Biochemist: The target is glutamate racemase from Enterobacteriaceae, which makes D-glutamate for the cell wall. Its sequence is: MTNKLQRYEIILPTTTRCSNIGNIFKPTALILDSGVGGLSVHKEIRNSLPNIRYIYVFDNAGFPYGGKNKSFIIERVLKIVYAVQKKHILSIIIIACNTASIMTLPYLRESFDIPIVGVVPAIKSAAQITHNGIIGLLATQLTIRYSYTHNLIARFAAQCNIKMLGSSELVFLAEHKLQGEEVNNNIIKKIIQPWLSRSKPPDTVVLGCTHFSLLRKEIAAVLPEGINLIDSCSAIAHRVSCILGNQENYINIENNIAYVTQNNSYTQNLLPVLKFLGFSRMIELRL

The starting design is a 65-residue minibinder: GAQRWRLTLKFFNRDGTSVTRTRVRDAENPVELQRHIQALMREGMTPETEAIKVQLDLLEPGATS

Predicted starting complex, target first:
Amino acid sequence: MTNKLQRYEIILPTTTRCSNIGNIFKPTALILDSGVGGLSVHKEIRNSLPNIRYIYVFDNAGFPYGGKNKSFIIERVLKIVYAVQKKHILSIIIIACNTASIMTLPYLRESFDIPIVGVVPAIKSAAQITHNGIIGLLATQLTIRYSYTHNLIARFAAQCNIKMLGSSELVFLAEHKLQGEEVNNNIIKKIIQPWLSRSKPPDTVVLGCTHFSLLRKEIAAVLPEGINLIDSCSAIAHRVSCILGNQENYINIENNIAYVTQNNSYTQNLLPVLKFLGFSRMIELRL
Amino acid sequence: GAQRWRLTLKFFNRDGTSVTRTRVRDAENPVELQRHIQALMREGMTPETEAIKVQLDLLEPGATS
Repeated sequence: MTNKLQRYEIILPTTTRCSNIGNIFKPTALILDSGVGGLSVHKEIRNSLPNIRYIYVFDNAGFPYGGKNKSFIIERVLKIVYAVQKKHILSIIIIACNTASIMTLPYLRESFDIPIVGVVPAIKSAAQITHNGIIGLLATQLTIRYSYTHNLIARFAAQCNIKMLGSSELVFLAEHKLQGEEVNNNIIKKIIQPWLSRSKPPDTVVLGCTHFSLLRKEIAAVLPEGINLIDSCSAIAHRVSCILGNQENYINIENNIAYVTQNNSYTQNLLPVLKFLGFSRMIELRL
Repeated sequence: GAQRWRLTLKFFNRDGTSVTRTRVRDAENPVELQRHIQALMREGMTPETEAIKVQLDLLEPGATS
């Protein structure tokens, strides 16, 4: 006696190979961040790819990555990706943290045979848009100090005056916002005040942390009108769309899942926003 | 826990004939399920295979067919 709970069907053309069988399942994007910042990337990718499957990993046991050394971040990110890959067929891995991307991308690309996309400050785009040549970079202190960031500036914005502001406080402000707290715009105003008191302020501001993209409206509200506010989310979404291509005729056997690395009251406070974003479950990922 | 799946693969040949292979397998996750599908594809594919219909049935726990 057999009772079927669900049936899935697809027809594979003659060009299909056994090694390509994963293409019958709905493409799955893994988005990894230590906190909520990667949700800004998820929202943008979902706008252009609403019908792929998402796995979000909230590595809160390692939060914040901006306070950790490089070897910790590399080992942790690799371990997380291996753990997820054991249970899920991944089509693309997105490291949705500027700090983690800078540190981990070469090691991830060496370790995994699937496409890996990172987040970098949109310095090149800002240099193309600025009219007065003065660009504000708002990021974590670690991102600002890392040689990769300075190499981007030298390569793509050598003719520009880059004014950097580092803030870990904005990271926590974004975390609290996603847990339902109201944003105190005076905190943001205080952080960016050095740019506003200049005789020649930046005409373009780069959000160099995915957490800050979650505060885009609040940051825009304290900046003078006419300032270009740029993050990396649309460029990442475009790259992901190019890599994944058409998303028709796939078997969808799994829902969107959020993983946490330490389940606690803090992660429970994120359940409403995760459900609103289409994640049906929040599961502890055991490392 | 492991889910029980009935895998039914129909191999369509260039001459219009077809062969069907069916297996029941347990899989804890899509990776294990993919491995079972690939194994059944390797059993059934020939140079004459033009298309494969893959049918996956999620079964009640303890089902045998």

Where does it sit?

Structural biologist: Its third strand pairs with a strand near the target's N-terminus, and its first helix lies against neighbouring loops. All structures and outcomes here are computed, not measured. Each design is built on, and compared with, the best so far, the incumbent.

Biochemist: Rate A51S, K53R and L56Y together as positive, negative or null for affinity.

Structural biologist: Strongly negative, by prediction, with no reliable pose. All three lie on the binder's third strand. In the incumbent, Ala51 makes little contact, Lys53 forms a salt bridge with target Glu9, and Leu56 rests against target Tyr8 and Phe25. Tyrosine may be too bulky there, but no single mutation can be blamed.

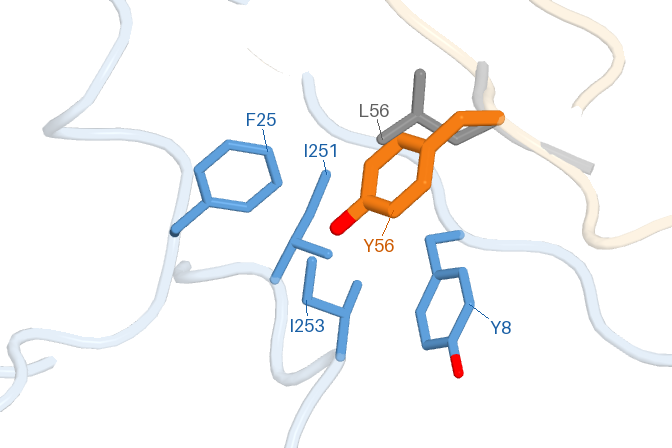
L56Y laid onto the earlier design's pose, with the old side chain gray, the new one orange, and target Tyr8, Phe25, Ile251 and Ile253 blue. Dashes in these pictures mark polar contacts in a single prediction; only those that persist from model to model count as bonds in the text.

Biochemist: Up, down or flat: binding after V31L, Q38V and A63T?

Structural biologist: Sharply down, in the model. On the binder's helix, Leu31 meets target Ile89, whereas valine met Lys87 and His88. Binder Val38 loses glutamine's hydrogen bond to the target Cys18 backbone and most of its packing, while Thr63, in the binder's tail, gains contact with target Asn3. A less well anchored helix is plausible, though the effects aren't separable.

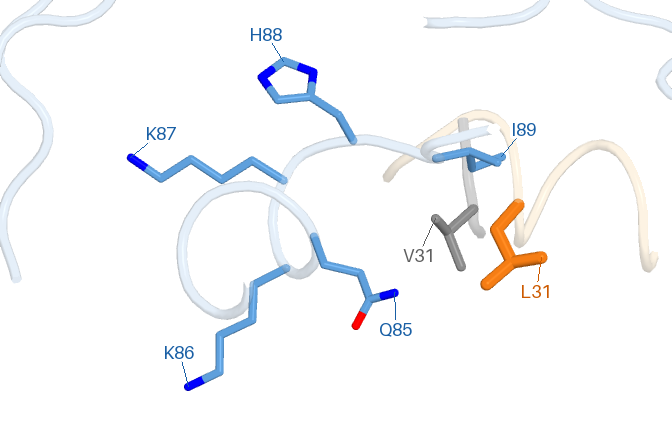
V31L with target Lys87, His88 and Ile89.

Biochemist: Does V54T weaken or strengthen the association?

Structural biologist: It's predicted to weaken it greatly. Binder Val54 sits mid-strand, pairing with the backbone of target Ile10 and leaning on Leu12. With threonine, the binder can't be placed with confidence. The two side chains are similar in shape, so I infer that this greasy spot tolerates a hydroxyl poorly.

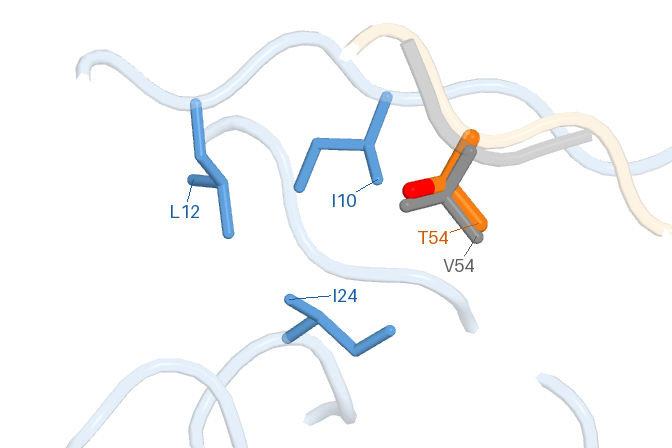
V54T with target Ile10, Leu12 and Ile24.

Biochemist: True or false: E50R with A51R would boost affinity.

Structural biologist: True, predicted affinity goes up, and this becomes the incumbent. At the start of the binder's pairing strand, Arg51 lies against target Ile11, which alanine only grazed, while Arg50 loses the backbone hydrogen bond to target Thr14. Binder Ile52 gains packing with target Leu12. Arginine's long stem may cover Ile11 usefully, but neither mutation earns credit alone.

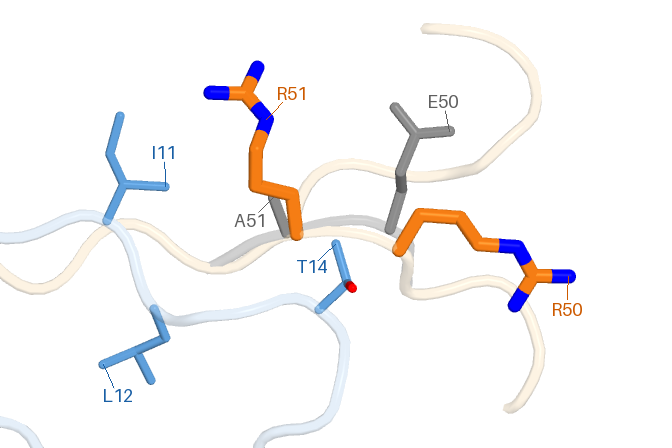
A51R and E50R with target Ile11, Leu12 and Thr14.

Biochemist: What does L58K do to the strength of the complex?

Structural biologist: Nothing notable is predicted, so leucine stays. At the strand's other end, lysine keeps the backbone hydrogen bonds to target Leu5 and Gln6, and its packing shifts from the former to the latter. The backbone may matter most here.

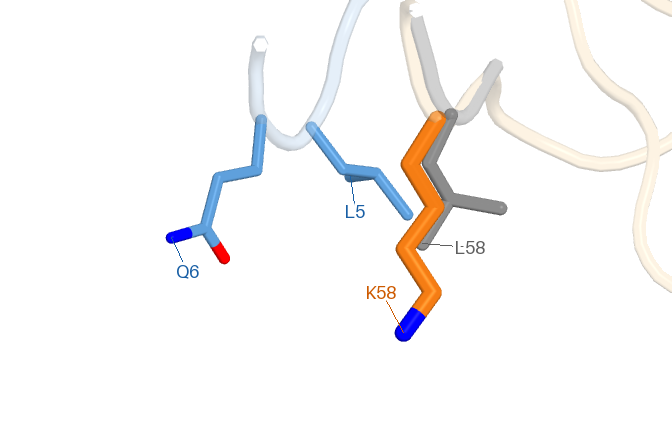
L58K with target Leu5 and Gln6.

Biochemist: Is D57T positive, negative or null for affinity?

Structural biologist: Very negative, as computed. On the binder's strand, Asp57 makes a salt bridge with target Arg7 and contacts Lys4. Neutral threonine loses both, suggesting that this basic patch favors a negative charge.

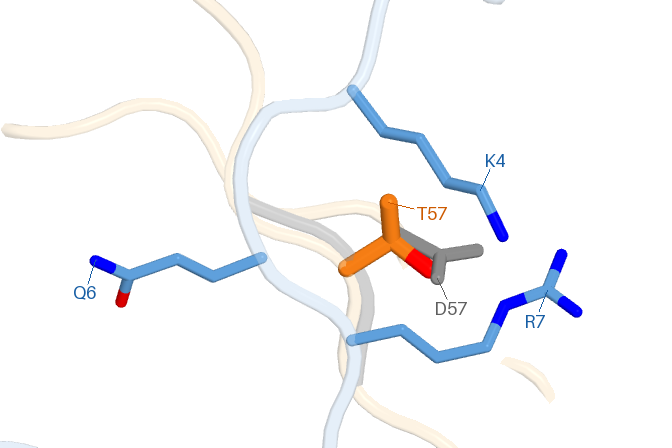
D57T with target Lys4, Gln6 and Arg7.

Biochemist: Is binding up, down or flat after P30T?

Structural biologist: Up, by prediction, and the mutation is kept. Binder Pro30, at the head of the helix, touched target Ile89, Ile253 and Glu254. Threonine trades Ile89 for target Phe25 and hydrogen-bonds to Glu254. Proline can't donate a hydrogen bond, which may explain the gain.

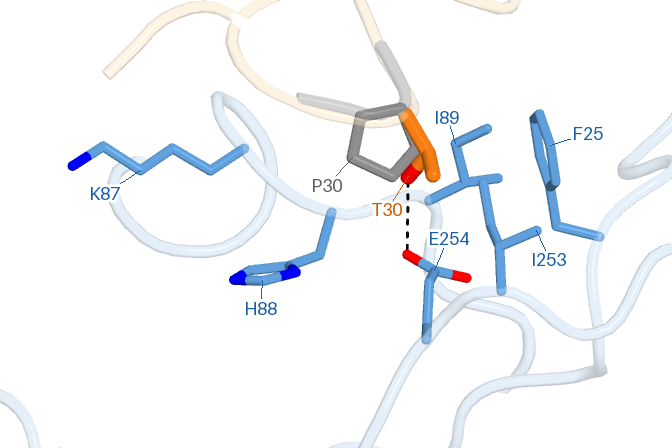
P30T with target Phe25, Ile89, Ile253 and Glu254.

Biochemist: Does E60A weaken or strengthen the association?

Structural biologist: Neither, in the model, so glutamate stays. Just past the binder's strand, alanine retains the backbone hydrogen bond to target Asn3 and the packing against Asn3 and Leu5. The charge seems dispensable.

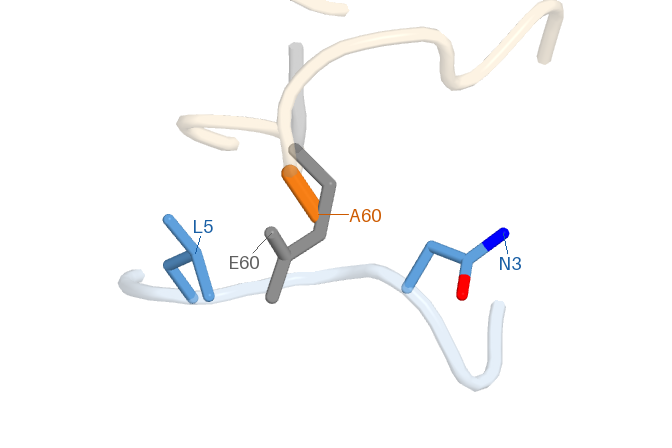
E60A with target Asn3 and Leu5.

Biochemist: True or false: R14Y, Q34S and M45E together would raise affinity.

Structural biologist: True, computed affinity rises, and all three carry forward. In a binder loop, Met45 simply rested against target Cys18; glutamate adds a hydrogen bond to that residue's backbone and a salt bridge with target Arg17. Binder Tyr14, at a loop position previously without steady contact, just brushes Arg17, and Ser34 on the binder's helix loses most of glutamine's contact with target Ile89. Glu45 is the likeliest contributor, but it isn't tested alone.

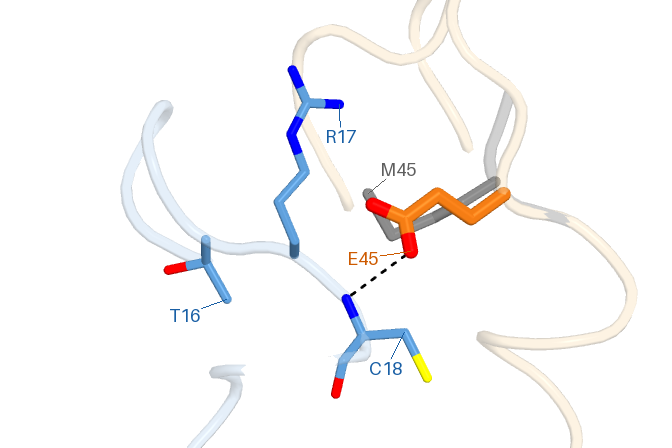
M45E with target Thr16, Arg17 and Cys18.

Biochemist: What does L33Q do to the complex's strength?

Structural biologist: It's expected to weaken it severely. Both side chains reach from the binder's helix to target Phe25, though binder Val54 loses its packing against target Ile10. The contacts explain little; presumably a polar amide suits the aromatic ring less than leucine does.

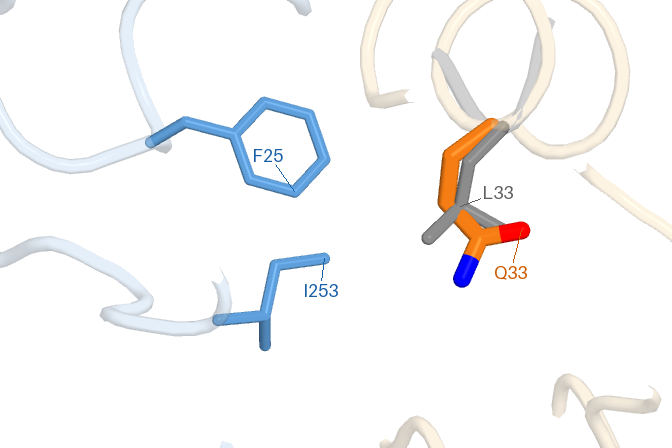
L33Q with target Phe25 and Ile253.

Biochemist: Rate Y14F for affinity: positive, negative or null?

Structural biologist: Null, most likely, going by the prediction, and tyrosine stays. Binder Tyr14 only skims target Arg17, and phenylalanine makes no consistent contact, so the hydroxyl appears to add little.

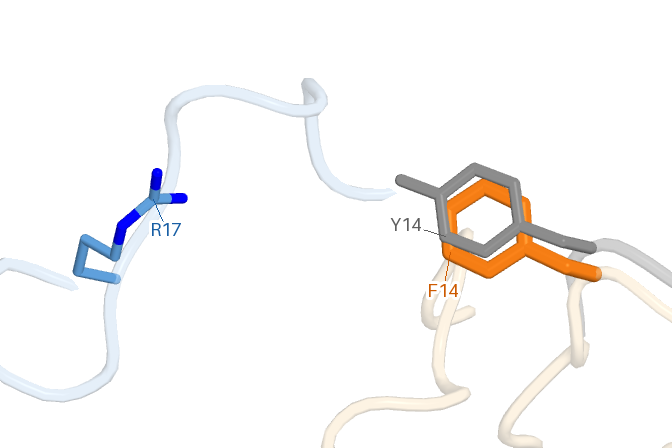
Y14F with target Arg17.

Biochemist: Up, down or flat after I52Y?

Structural biologist: Modelled binding goes down. On the binder's strand, tyrosine keeps isoleucine's backbone pairing and packing with target Leu12. However, binder Met41 loses contact with Leu12, and binder Glu45 loses its salt bridge to target Arg17. The larger ring may displace its neighbours.

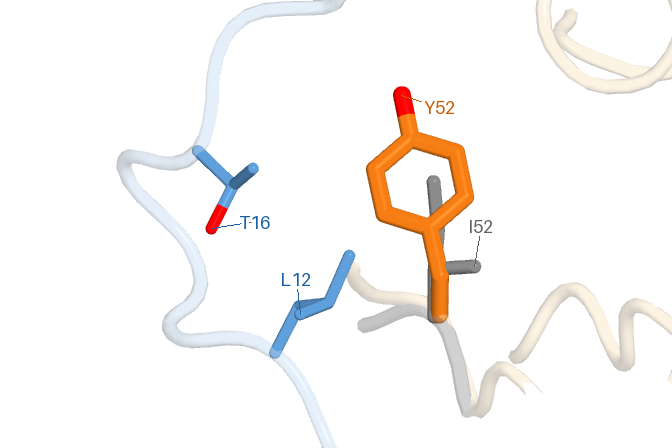
I52Y with target Leu12 and Thr16.

Biochemist: Does S34N weaken or strengthen the association?

Structural biologist: Weakens it, according to the prediction. Serine on the binder's helix hardly reaches target Phe25 and Ile89, whereas asparagine packs against both and hydrogen-bonds to the target Gly22 backbone. Binder Gln38 does lose contact with target Ile21, but the contacts don't clearly explain the decline.

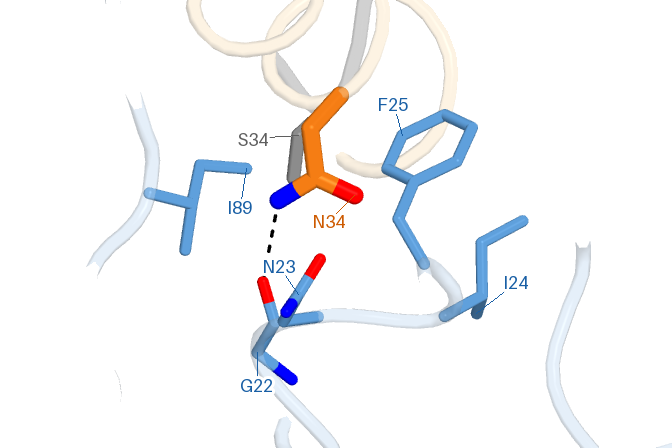
S34N with target Gly22, Phe25 and Ile89.

Biochemist: True or false: R51Q would boost affinity.

Structural biologist: False; predicted affinity stays level, and arginine remains. From the binder's strand, glutamine still covers target Ile11 and Thr14, and it adds a hydrogen bond to the target Leu12 backbone. Meanwhile, binder Glu45 loses its salt bridge to target Arg17. These changes may cancel.

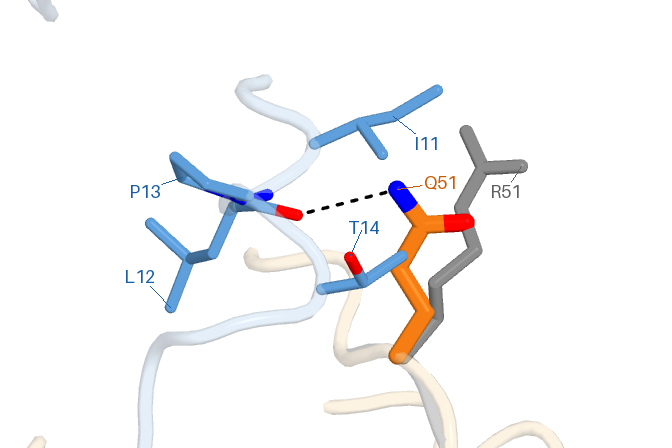
R51Q with target Ile11, Leu12 and Thr14.

Biochemist: Which design is best overall?

Structural biologist: The one carrying R14Y, P30T, Q34S, M45E, E50R and A51R. It's predicted to be far better than the start, with a confidently modelled interface. Its sequence is: GAQRWRLTLKFFNYDGTSVTRTRVRDAENTVELSRHIQALMREGETPETRRIKVQLDLLEPGATS

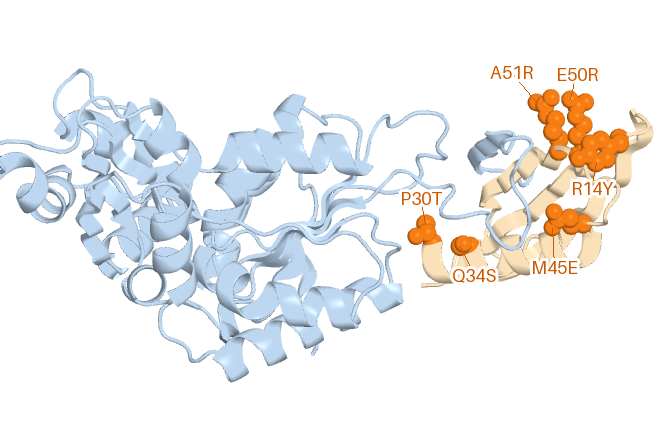
The whole final complex, target pale blue and binder pale orange, with side chains that differ from the start as orange spheres.

Biochemist: So what does this target want from a binder?

Structural biologist: The predictions favor backbone pairing from binder position 52 to 60, running along target Leu12 back to Asn3. On the binder, they favor aliphatic Ile52, Val54 and probably Leu56, with Leu33 against target Phe25 and Thr30 hydrogen-bonding to target Glu254. Complementary charges flank that core: binder Asp57 meets target Arg7 and, on evidence from combined mutations, binder Glu45 and Lys53 meet target Arg17 and Glu9. Binder position 51 accepts arginine or glutamine, and 14, 58 and 60 tolerate the swaps tried singly.

The predictions argue against polar residues at binder positions 33 and 54, a bulky ring at 52, and losing the acid at 57. They also prefer serine to asparagine at 34, where extra contacts don't make a better design.